# Refining a minibinder against mitochondrial ribosomal protein L3

The target is the mitochondrial 54S ribosomal protein L3 from Kickxellaceae, or possibly one domain of it, and the binder is a 67-residue minibinder.

Target sequence: MFTSRSIQYAGSLAAPISRRVGYLGGLRLMATESHAPIKSRSKAAAAGPTTYSALIARLDLKFEDPKTMEQVCTHKSYEQGRLACNDRMQWVGKRVLNLFVGEHLAAKYPNLSVEMLQDLQHAYFGLSSLAEVGRHFGMQPALRWESVVKEAPEVGLTKVLGKSVQALVGAVYQEQGALAAKDFVHKHILGTRALDVESIMQIKNPKLMLVALTKEKGLPRPVARILKETGRFTSSPVFVIGVFCGAKMIGMGFGSSLKMGEYRASKDALIKHYAKEIKDFNFPTIGEGEEADVTFFPPKYQDSAARA

Starting binder sequence: MKDEFLKDPQLRKEYEFNLKAFRIVQKKKGRKLTLEEIRKFLFIAPNEDDPDSLGMAETLFEQLQSD

Predicted complex (target, then binder):
């Protein structure tokens, strides 16, 4: 077998040559390996053109050239920055994303302070949260990036993936325009997030905060009243407490004590105020023929001459 | 302070993952990592303005120095 069939197949010295080059390189690779980083992540990042076409189709995008999505998925660390990377796309996309998220949050939650809006944006639209969005898009296996930490190759991934999502928004903006980018952000980023405004609020002393809030708004001082009491002759009484401004109940709470009921009722009133949502609102970026919601442009801002 | 990001459960999980990873790296290198190395590994520039990145590298560095 080896001698006569090897002569027949030895006419293919090219195959043994490539194998011998590999073996000779083995000794040099061992010496080079002691002085060169291991690039195992490059294998995982070598996605083909069909991968990017599949992503475009999955996200219902209208990129004509799959190389646009390829660039979106390419971090500057890949191949020592020799390829077109997503840095400029990400820079633009971050600003575009922040515009659409910012106008949405400000219109939806008219009673949140700027600090609370910023905390909400950071909690749900920061790079770590956007990285999770990117995972749901299926972008992670399509990323082209190189970790410099061979011992822990996933270090830095969250940053790279989150920035790729921002770059994607930038690419949609550049290729399809601002309305397409707005629709993409609403459908895939805003529409898929359940925002828990209560979780970002810091309510240390609900009664004191509620008194301050009602005073600021010119409302009557809040007063707690017992609405219902059950279990009077048991070891587990339940009090239902309402907090009122004049005749209007603004919060309600339950507790095994009057103090806990009042605490919960006051907290309820604060949450209802700050987390108040507006459902039918317009943006400055709305379509032609729609009127802007007055809540988004408050009268004091529009009448600067009356600021005295 | 600089470690207020740890109040966010998602960023705390990321911090703990990075801390474990860098302990392994230090053991293999036989020395402690510098702050600049940590920033390079996390792709966090010194002038980074992303809120999720503020304090991460510095807090990791201090914890790793105290090991």
């Amino acid at each position: 077998m080896f001698t006569s069939r090897s002569i027949q197949y030895a006419g293919s010295l090219a195959a043994p040559i490539s194998r011998r080059v590999g073996y000779l390189g083995g000794l040099r690779l061992m010496a080079t390996e002691s002085h060169a980083p291991i690039k195992s992540r490059s294998k995982a990042a070598a996605a083909g053109p069909t991968t990017y076409s599949a992503l475009i189709a999955r996200l219902d995008l209208k990129f004509e050239d799959p190389k646009t999505m390829e660039q979106v998925c390419t971090h500057k660390s890949y191949e020592q920055g020799r390829l077109a990377c997503n840095d400029r796309m990400q820079w633009v996309g971050k600003r575009v994303l922040n515009l659409f998220v910012g106008e949405h949050l400000a219109a939806k939650y008219p009673n949140l302070s700027v600090e609370m809006l910023q905390d909400l944006q950071h909690a749900y639209f920061g790079l770590s949260s956007l990285a999770e969005v990117g995972r749901h898009f299926g972008m992670q296996p399509a990323l082209r990036w190189e970790s410099v930490v061979k011992e822990a190759p996933e270090v830095g991934l969250t940053k790279v993936l989150g920035k790729s999502v921002q770059a994607l928004v930038g690419a949609v903006y550049q290729e399809q325009g601002a309305l397409a980018a707005k629709d993409f952000v609403h459908k895939h980023i805003l529409g898929t997030r359940a925002l828990d405004v209560e979780s970002i609020m810091q309510i240390k002393n609900p009664k004191l905060m509620l008194v301050a809030l009602t005073k600021e708004k010119g409302l009557p001082r809040p007063v707690a009243r017992i609405l219902k009491e059950t279990g009077r002759f048991t070891s587990s009484p339940v009090f239902v407490i309402g907090v009122f401004c004049g005749a209007k109940m603004i919060g309600m709470g339950f507790g095994s004590s009057l103090k806990m009921g009042e605490y919960r009722a006051s907290k309820d009133a604060l949450i209802k105020h700050y987390a108040k949502e507006i459902k039918d609102f317009n943006f400055p970026t709305i379509g032609e023929g729609e009127e802007a919601d007055v809540t988004f442009f408050p009268p004091k801002y529009q009448d600067s001459a009356a600021r005295a | 302070m600089k470690d207020e990001f740890l109040k966010d459960p998602q960023l705390r999980k990321e911090y703990e993952f990075n801390l474990k990873a860098f302990r392994i790296v230090q053991k293999k290198k036989g020395r402690k990592l510098t702050l600049e190395e940590i920033r390079k590994f996390l792709f966090i520039a010194p002038n980074e303005d992303d809120p999720d990145s503020l304090g991460m590298a510095e807090t990791l560095f201090e914890q790793l120095q105290s090991d």

The site on the target mixes nonpolar and polar surfaces. A loop presents Trp145, Val148, Val149 and Val155 alongside the acidic Glu151. Helices contribute Leu127, the hydroxyl groups of Ser128 and Thr158, and the positive charges of Lys94, Lys159 and Lys163.

In the starting design, binder helix 1 runs from target Ser128 to Glu151, and helix 2 sets Phe41 against target Val148 and Val149. In the following binder loop, Phe43 lies among target His75, Ser77, Trp145, Gly156 and Val160, while Asp49 forms a salt bridge with target Lys94. Binder helix 3 meets target His122 and Gly126.

All structures and effects on binding described here are computed predictions, not measurements. Each mutant is built from the best design so far, called the incumbent, and is compared with it.

## 1. D50M

Introduced into the starting design, D50M is predicted to impair binding severely. Binder Asp50 sits in the loop before helix 3 and rests against target Leu127. Methionine might seem a natural partner for leucine, yet the mutant cannot be placed reliably on the target. One inference is that the short, acidic side chain helps shape the loop, since aspartate often caps the start of a helix. The starting design remains the incumbent.

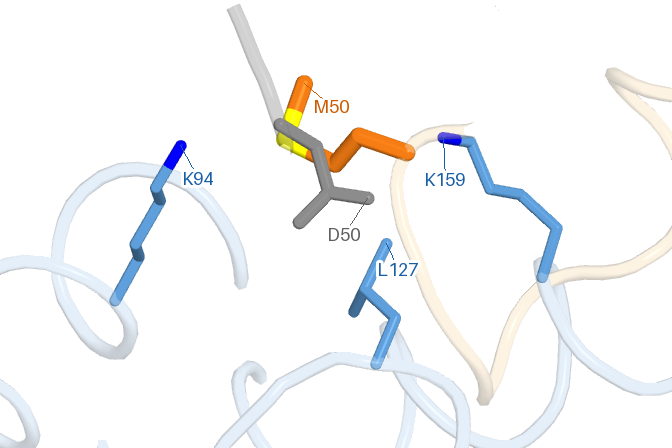
D50M overlaid on the earlier pose, with the old side chain in gray, the new one in orange, and target Lys94, Leu127 and Lys159 in blue. Throughout, dashed lines are the polar contacts of just the one model drawn; only those that persist from model to model count as bonds in the text.

## 2. E48R

By the model's reckoning, E48R is a much weaker binder than the incumbent. Glu48, in the same binder loop, only grazes target Lys163, but with arginine no dependable complex emerges. Reversing the charge near the target's lysines probably turns attraction into repulsion, which can act without close contact. The mutation is discarded.

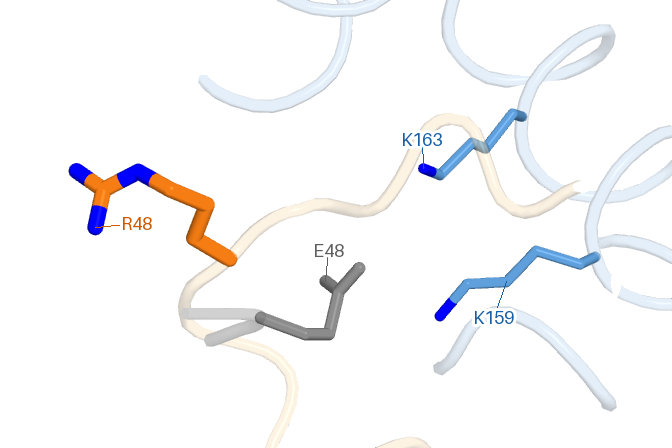
E48R overlaid on the earlier pose, near target Lys159 and Lys163.

## 3. F17M, I44F and D52F

The forecast for F17M with I44F and D52F is far poorer binding. In the incumbent, Phe17 of helix 1 lies against target Glu154 and Val155, and loop residue Ile44 brushes target Lys159. Binder Asp52, in helix 3, contacts target Gly126 and hydrogen-bonds to the backbone of Leu127 and Ser128.

A phenylalanine side chain cannot make those bonds, which may be why the mutant finds no convincing position. The blame cannot be assigned to any one mutation, however, and none is kept.

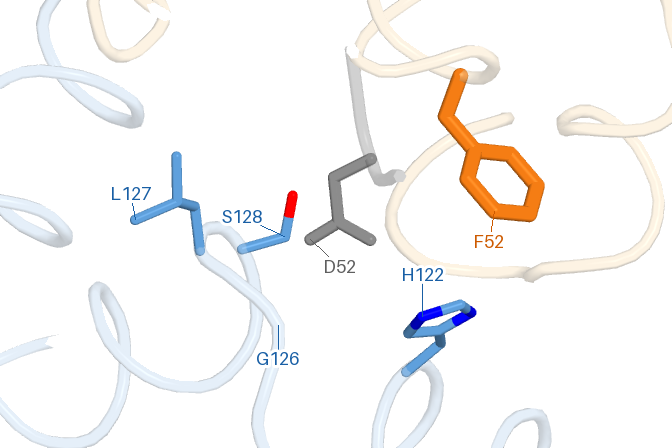
D52F overlaid on the earlier pose, with target His122, Gly126, Leu127 and Ser128.

## 4. D50L

D50L counts as a heavy loss for predicted binding. Leucine offers target Leu127 a branched hydrocarbon in place of binder Asp50, but the binding mode becomes uncertain, as it does with methionine. Together these mutants suggest that the charge or shape of aspartate matters more here than added nonpolar surface. Asp50 stays.

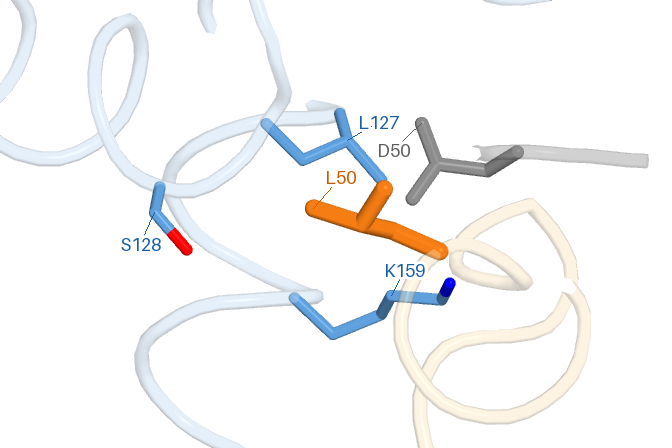
D50L overlaid on the earlier pose, beside target Leu127, Ser128 and Lys159.

## 5. K28M

The K28M substitution sharply reduces computed affinity. Binder Lys28, in helix 1, lies against target Glu151. Methionine keeps a long, flexible chain but has no charge, and the mutant lacks a well-defined placement. The likely cost is the lost attraction to the glutamate. The incumbent is unchanged.

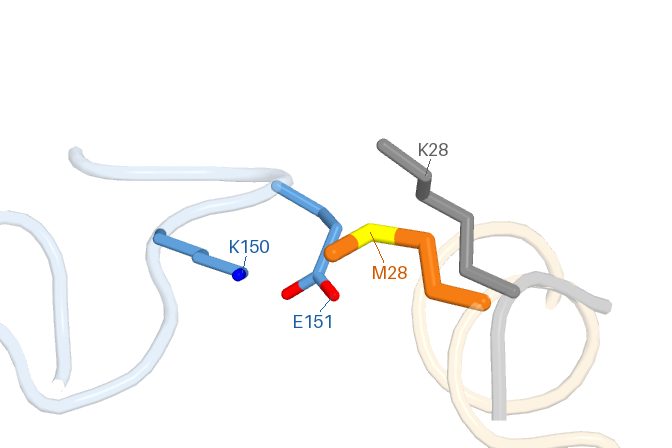
K28M overlaid on the earlier pose, next to target Lys150 and Glu151.

## 6. K28L

Predicted affinity after K28L stands far below that of the incumbent. With leucine replacing the lysine that meets target Glu151, the model again gives no trustworthy complex. Leucine and methionine both suit helices, so the missing positive charge is a more plausible common cause than a disrupted helix. Binder Lys28 is retained.

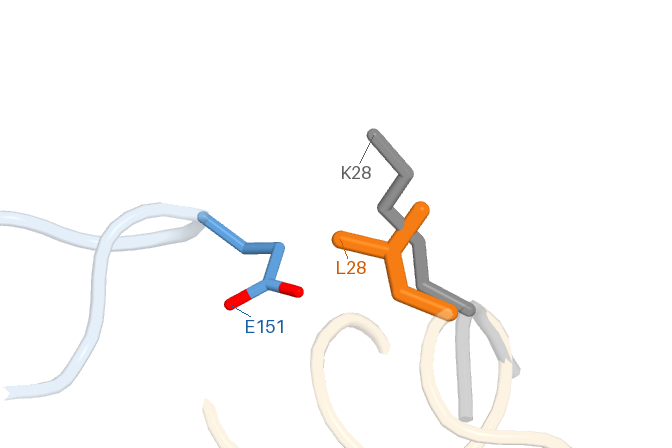
K28L overlaid on the earlier pose, with target Glu151.

## 7. E14V

Swapped into the incumbent, E14V is expected to weaken binding greatly. Binder Glu14, in helix 1, hydrogen-bonds to target Ser128 and leans on Thr158, whereas the mutant cannot be positioned with any assurance. Valine is shorter, offers no side-chain hydrogen bond and is less suited to a helix, and any of these differences could contribute. The mutation is dropped.

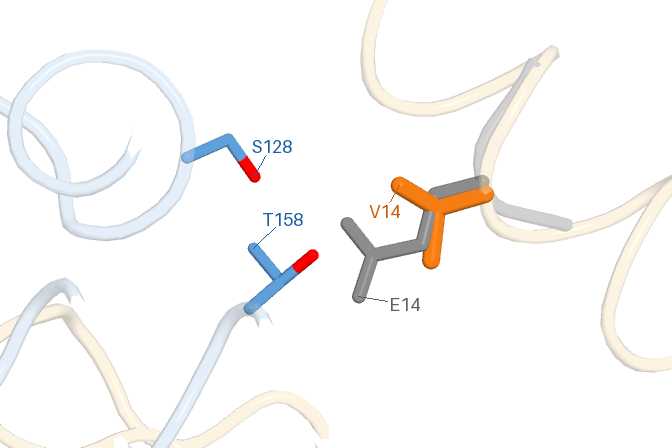
E14V overlaid on the earlier pose, near target Ser128 and Thr158.

## 8. F41A

The model rates F41A a stronger binder than the incumbent. Binder Phe41, in helix 2, presses against target Val148 and Val149. Alanine makes only light contact with these residues and with Val155 and Gly156, while binder Val25 now settles against target Val149.

Removing the rigid ring may let the target loop fit more comfortably against the binder, so a large hydrophobic contact is not necessarily the best one. The F41A mutant becomes the incumbent.

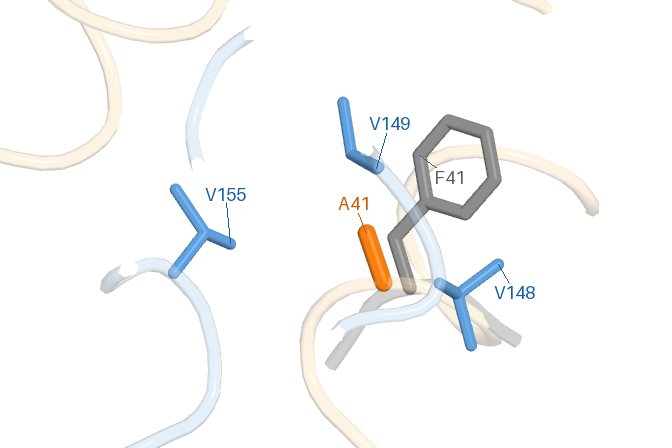
F41A with target Val148, Val149 and Val155.

## 9. E48Y

For E48Y, the prediction is weaker binding. In the new incumbent, Glu48 forms a salt bridge with target Lys159. Tyrosine finds no lasting partner, and the binder moves on the target. Binder Asp49 gains a backbone hydrogen bond to target Lys94, apparently too little compensation. As with E48R, the result suggests that negative charge suits this lysine-rich surface. Glu48 is kept.

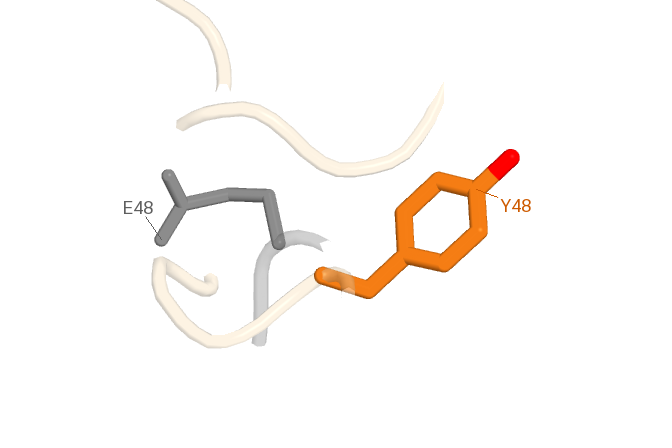
E48Y with the old binder overlaid on the new pose and no target residue near enough to be drawn.

## 10. L11F

L11F can be called roughly neutral for predicted binding. Binder Leu11, in helix 1, only skims target Ser128. Phenylalanine holds no consistent contact, and the binder's placement changes. The larger side chain seems to add nothing useful, and the incumbent keeps its leucine.

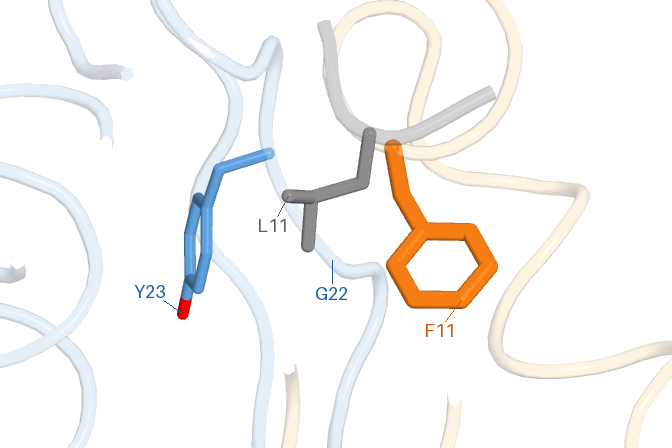
L11F with the old binder overlaid on the new pose, showing target Gly22 and Tyr23.

## 11. F17N

The F17N substitution enhances modelled affinity. Binder Phe17 lies against target Glu154 and Val155, whereas asparagine makes no persistent contact. Elsewhere, binder Glu14 gains a hydrogen bond to target Thr158, and binder Val25 loses its packing against target Val149.

The benefit therefore appears indirect: a smaller residue may let helix 1 sit where Glu14 can bond more favorably. F17N is carried forward with F41A.

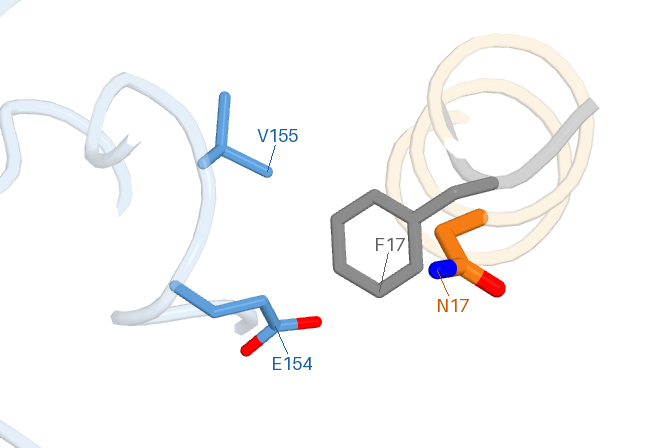
F17N beside target Glu154 and Val155.

## 12. E14Q, V25T and L42E

After E14Q, V25T and L42E, computed affinity falls far below the incumbent's. Before mutation, binder Glu14 hydrogen-bonds to target Thr158, binder Val25 rests on target Glu151, and binder Leu42, in helix 2, lightly touches target Val155, Gly156 and Lys159. Afterward, no reliable arrangement is found.

A carboxylate near a valine could be costly, as could neutralizing position 14 or making position 25 polar. These effects cannot be separated, and the whole set is rejected.

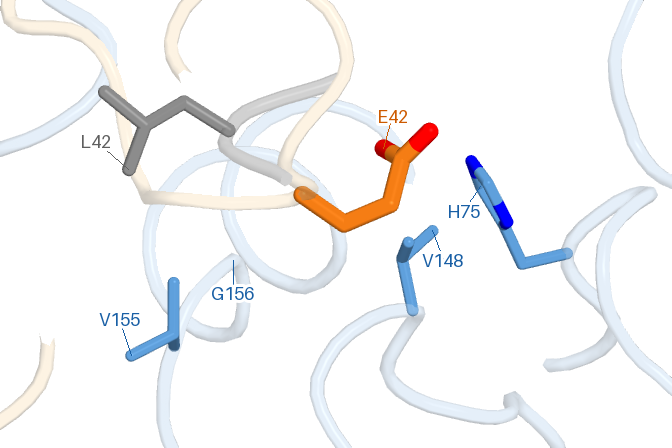
L42E overlaid on the earlier pose, among target His75, Val148, Val155 and Gly156.

## 13. R39K, K40Y and A41M

Introduced together, R39K, K40Y and A41M boost predicted binding. All lie in binder helix 2. Position 39 has no regular contact with the target before or after. Tyr40 sits firmly against target Val148, which Lys40 only brushes, and Met41 replaces alanine's scattered light contacts with packing against target Val149.

The binder also repositions. Its Phe43 gains contact with target Lys159, and its Asp50 rests on target Leu127 again, as at the start. Meanwhile, binder Glu14 and Val25 lose their packing against target Thr158 and Glu151, respectively.

Tyrosine and flexible methionine plausibly cover the valines without the crowding inferred for Phe41, although no mutation can be credited alone. This mutant becomes the incumbent.

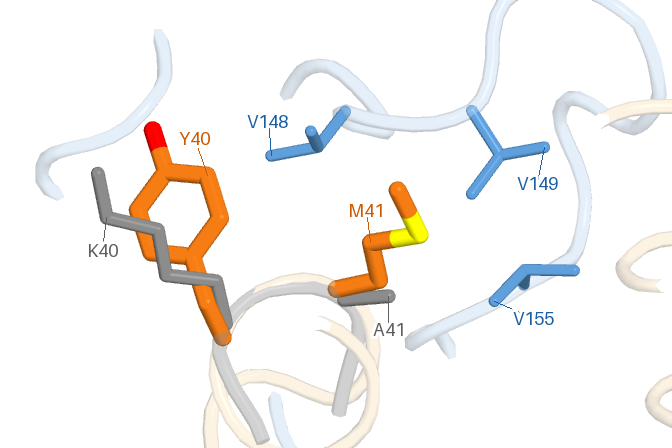
A41M and K40Y with target Val148, Val149 and Val155.

## 14. F22M, E48Q and D49V

According to the model, combining F22M, E48Q and D49V gives a much weaker binder. In binder helix 1, Met22 just reaches target Val155, against which Phe22 packs. Binder Gln48 keeps a faint contact with target Lys159 but not with Leu127 or Lys163, and binder Val49 cannot replace the aspartate's salt bridge to target Lys94.

The binder shifts, and its Asp50 and Pro51 lose their packing against target Leu127 and His122, respectively. Stripping negative charge from the loop is a plausible cause, though F22M may contribute. The incumbent stands.

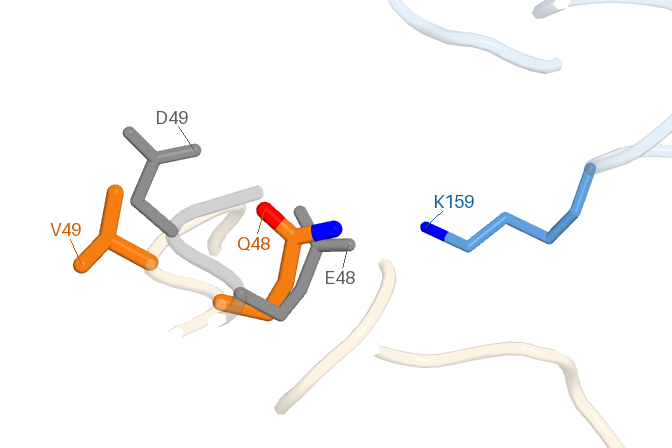
E48Q and D49V with the old binder overlaid on the new pose, near target Lys159.

## 15. A21D, I24T and E48I

The combination of A21D, I24T and E48I greatly reduces expected affinity. In the incumbent's helix 1, Ala21 grazes target Val149, Ala152 and Val155, and Ile24 lies against target Glu151. Binder Glu48 loosely contacts target Leu127, Lys159 and Lys163.

The mutant has no credible binding mode. It puts a charge beside nonpolar residues, shrinks a packing side chain and removes an acid near lysines, and any of these could be responsible. None is adopted.

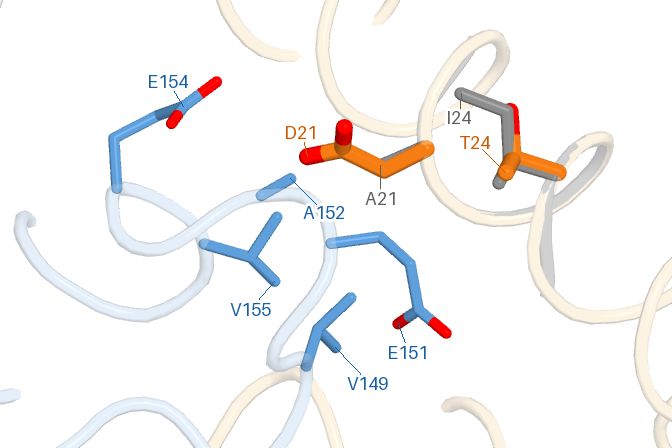
A21D and I24T overlaid on the earlier pose, with target Val149, Glu151, Ala152, Glu154 and Val155.

## The final design

The best design is mutant 13, which differs from the start by F17N, R39K, K40Y and F41M. It is predicted to bind far better than the starting design, and its interface is modelled with confidence.

Final binder sequence: MKDEFLKDPQLRKEYENNLKAFRIVQKKKGRKLTLEEIKYMLFIAPNEDDPDSLGMAETLFEQLQSD

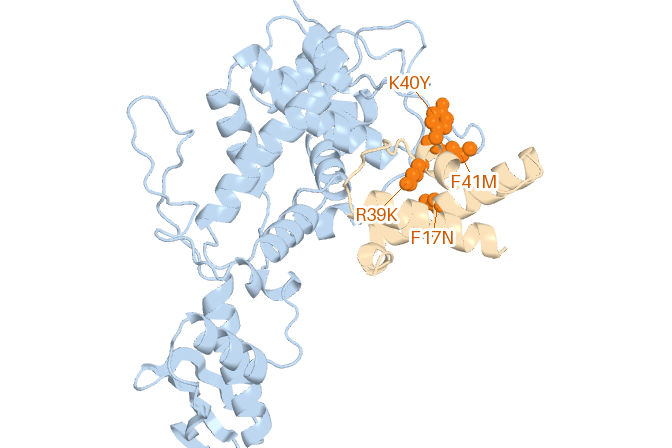
The final complex, with the target in pale blue, the binder in pale orange and the side chains that differ from the start as orange spheres.

## What the target wants from a binder

The predictions favor well-fitted nonpolar cover for the target's valine-rich loop, with binder Tyr40 on Val148, Met41 on Val149 and Phe22 on Val155. Binder Phe43 nestles beside target Trp145 and Val160, although no mutant tests it. Bulk alone is not rewarded, since replacing phenylalanine at binder position 17 or 41 with a smaller residue improves predicted binding.

Around this patch, the predictions favor complementary polar groups. Binder Lys28 pairs with target Glu151 and binder Asp49 with target Lys94, while binder Gln10, Glu14 and Ser53 hydrogen-bond to target Glu132, Thr158 and Lys159, respectively. The binder loop is best left acidic from Glu48 to Asp50, near the target's lysines.

The clearest things to avoid in the binder are hydrophobic replacements for Glu14, Lys28 or Asp50, and loss or reversal of the charge on Glu48. Acidic residues at positions 21 and 42 and removal of Asp49 or Asp52 also look unfavorable, but that evidence comes only from combined mutations.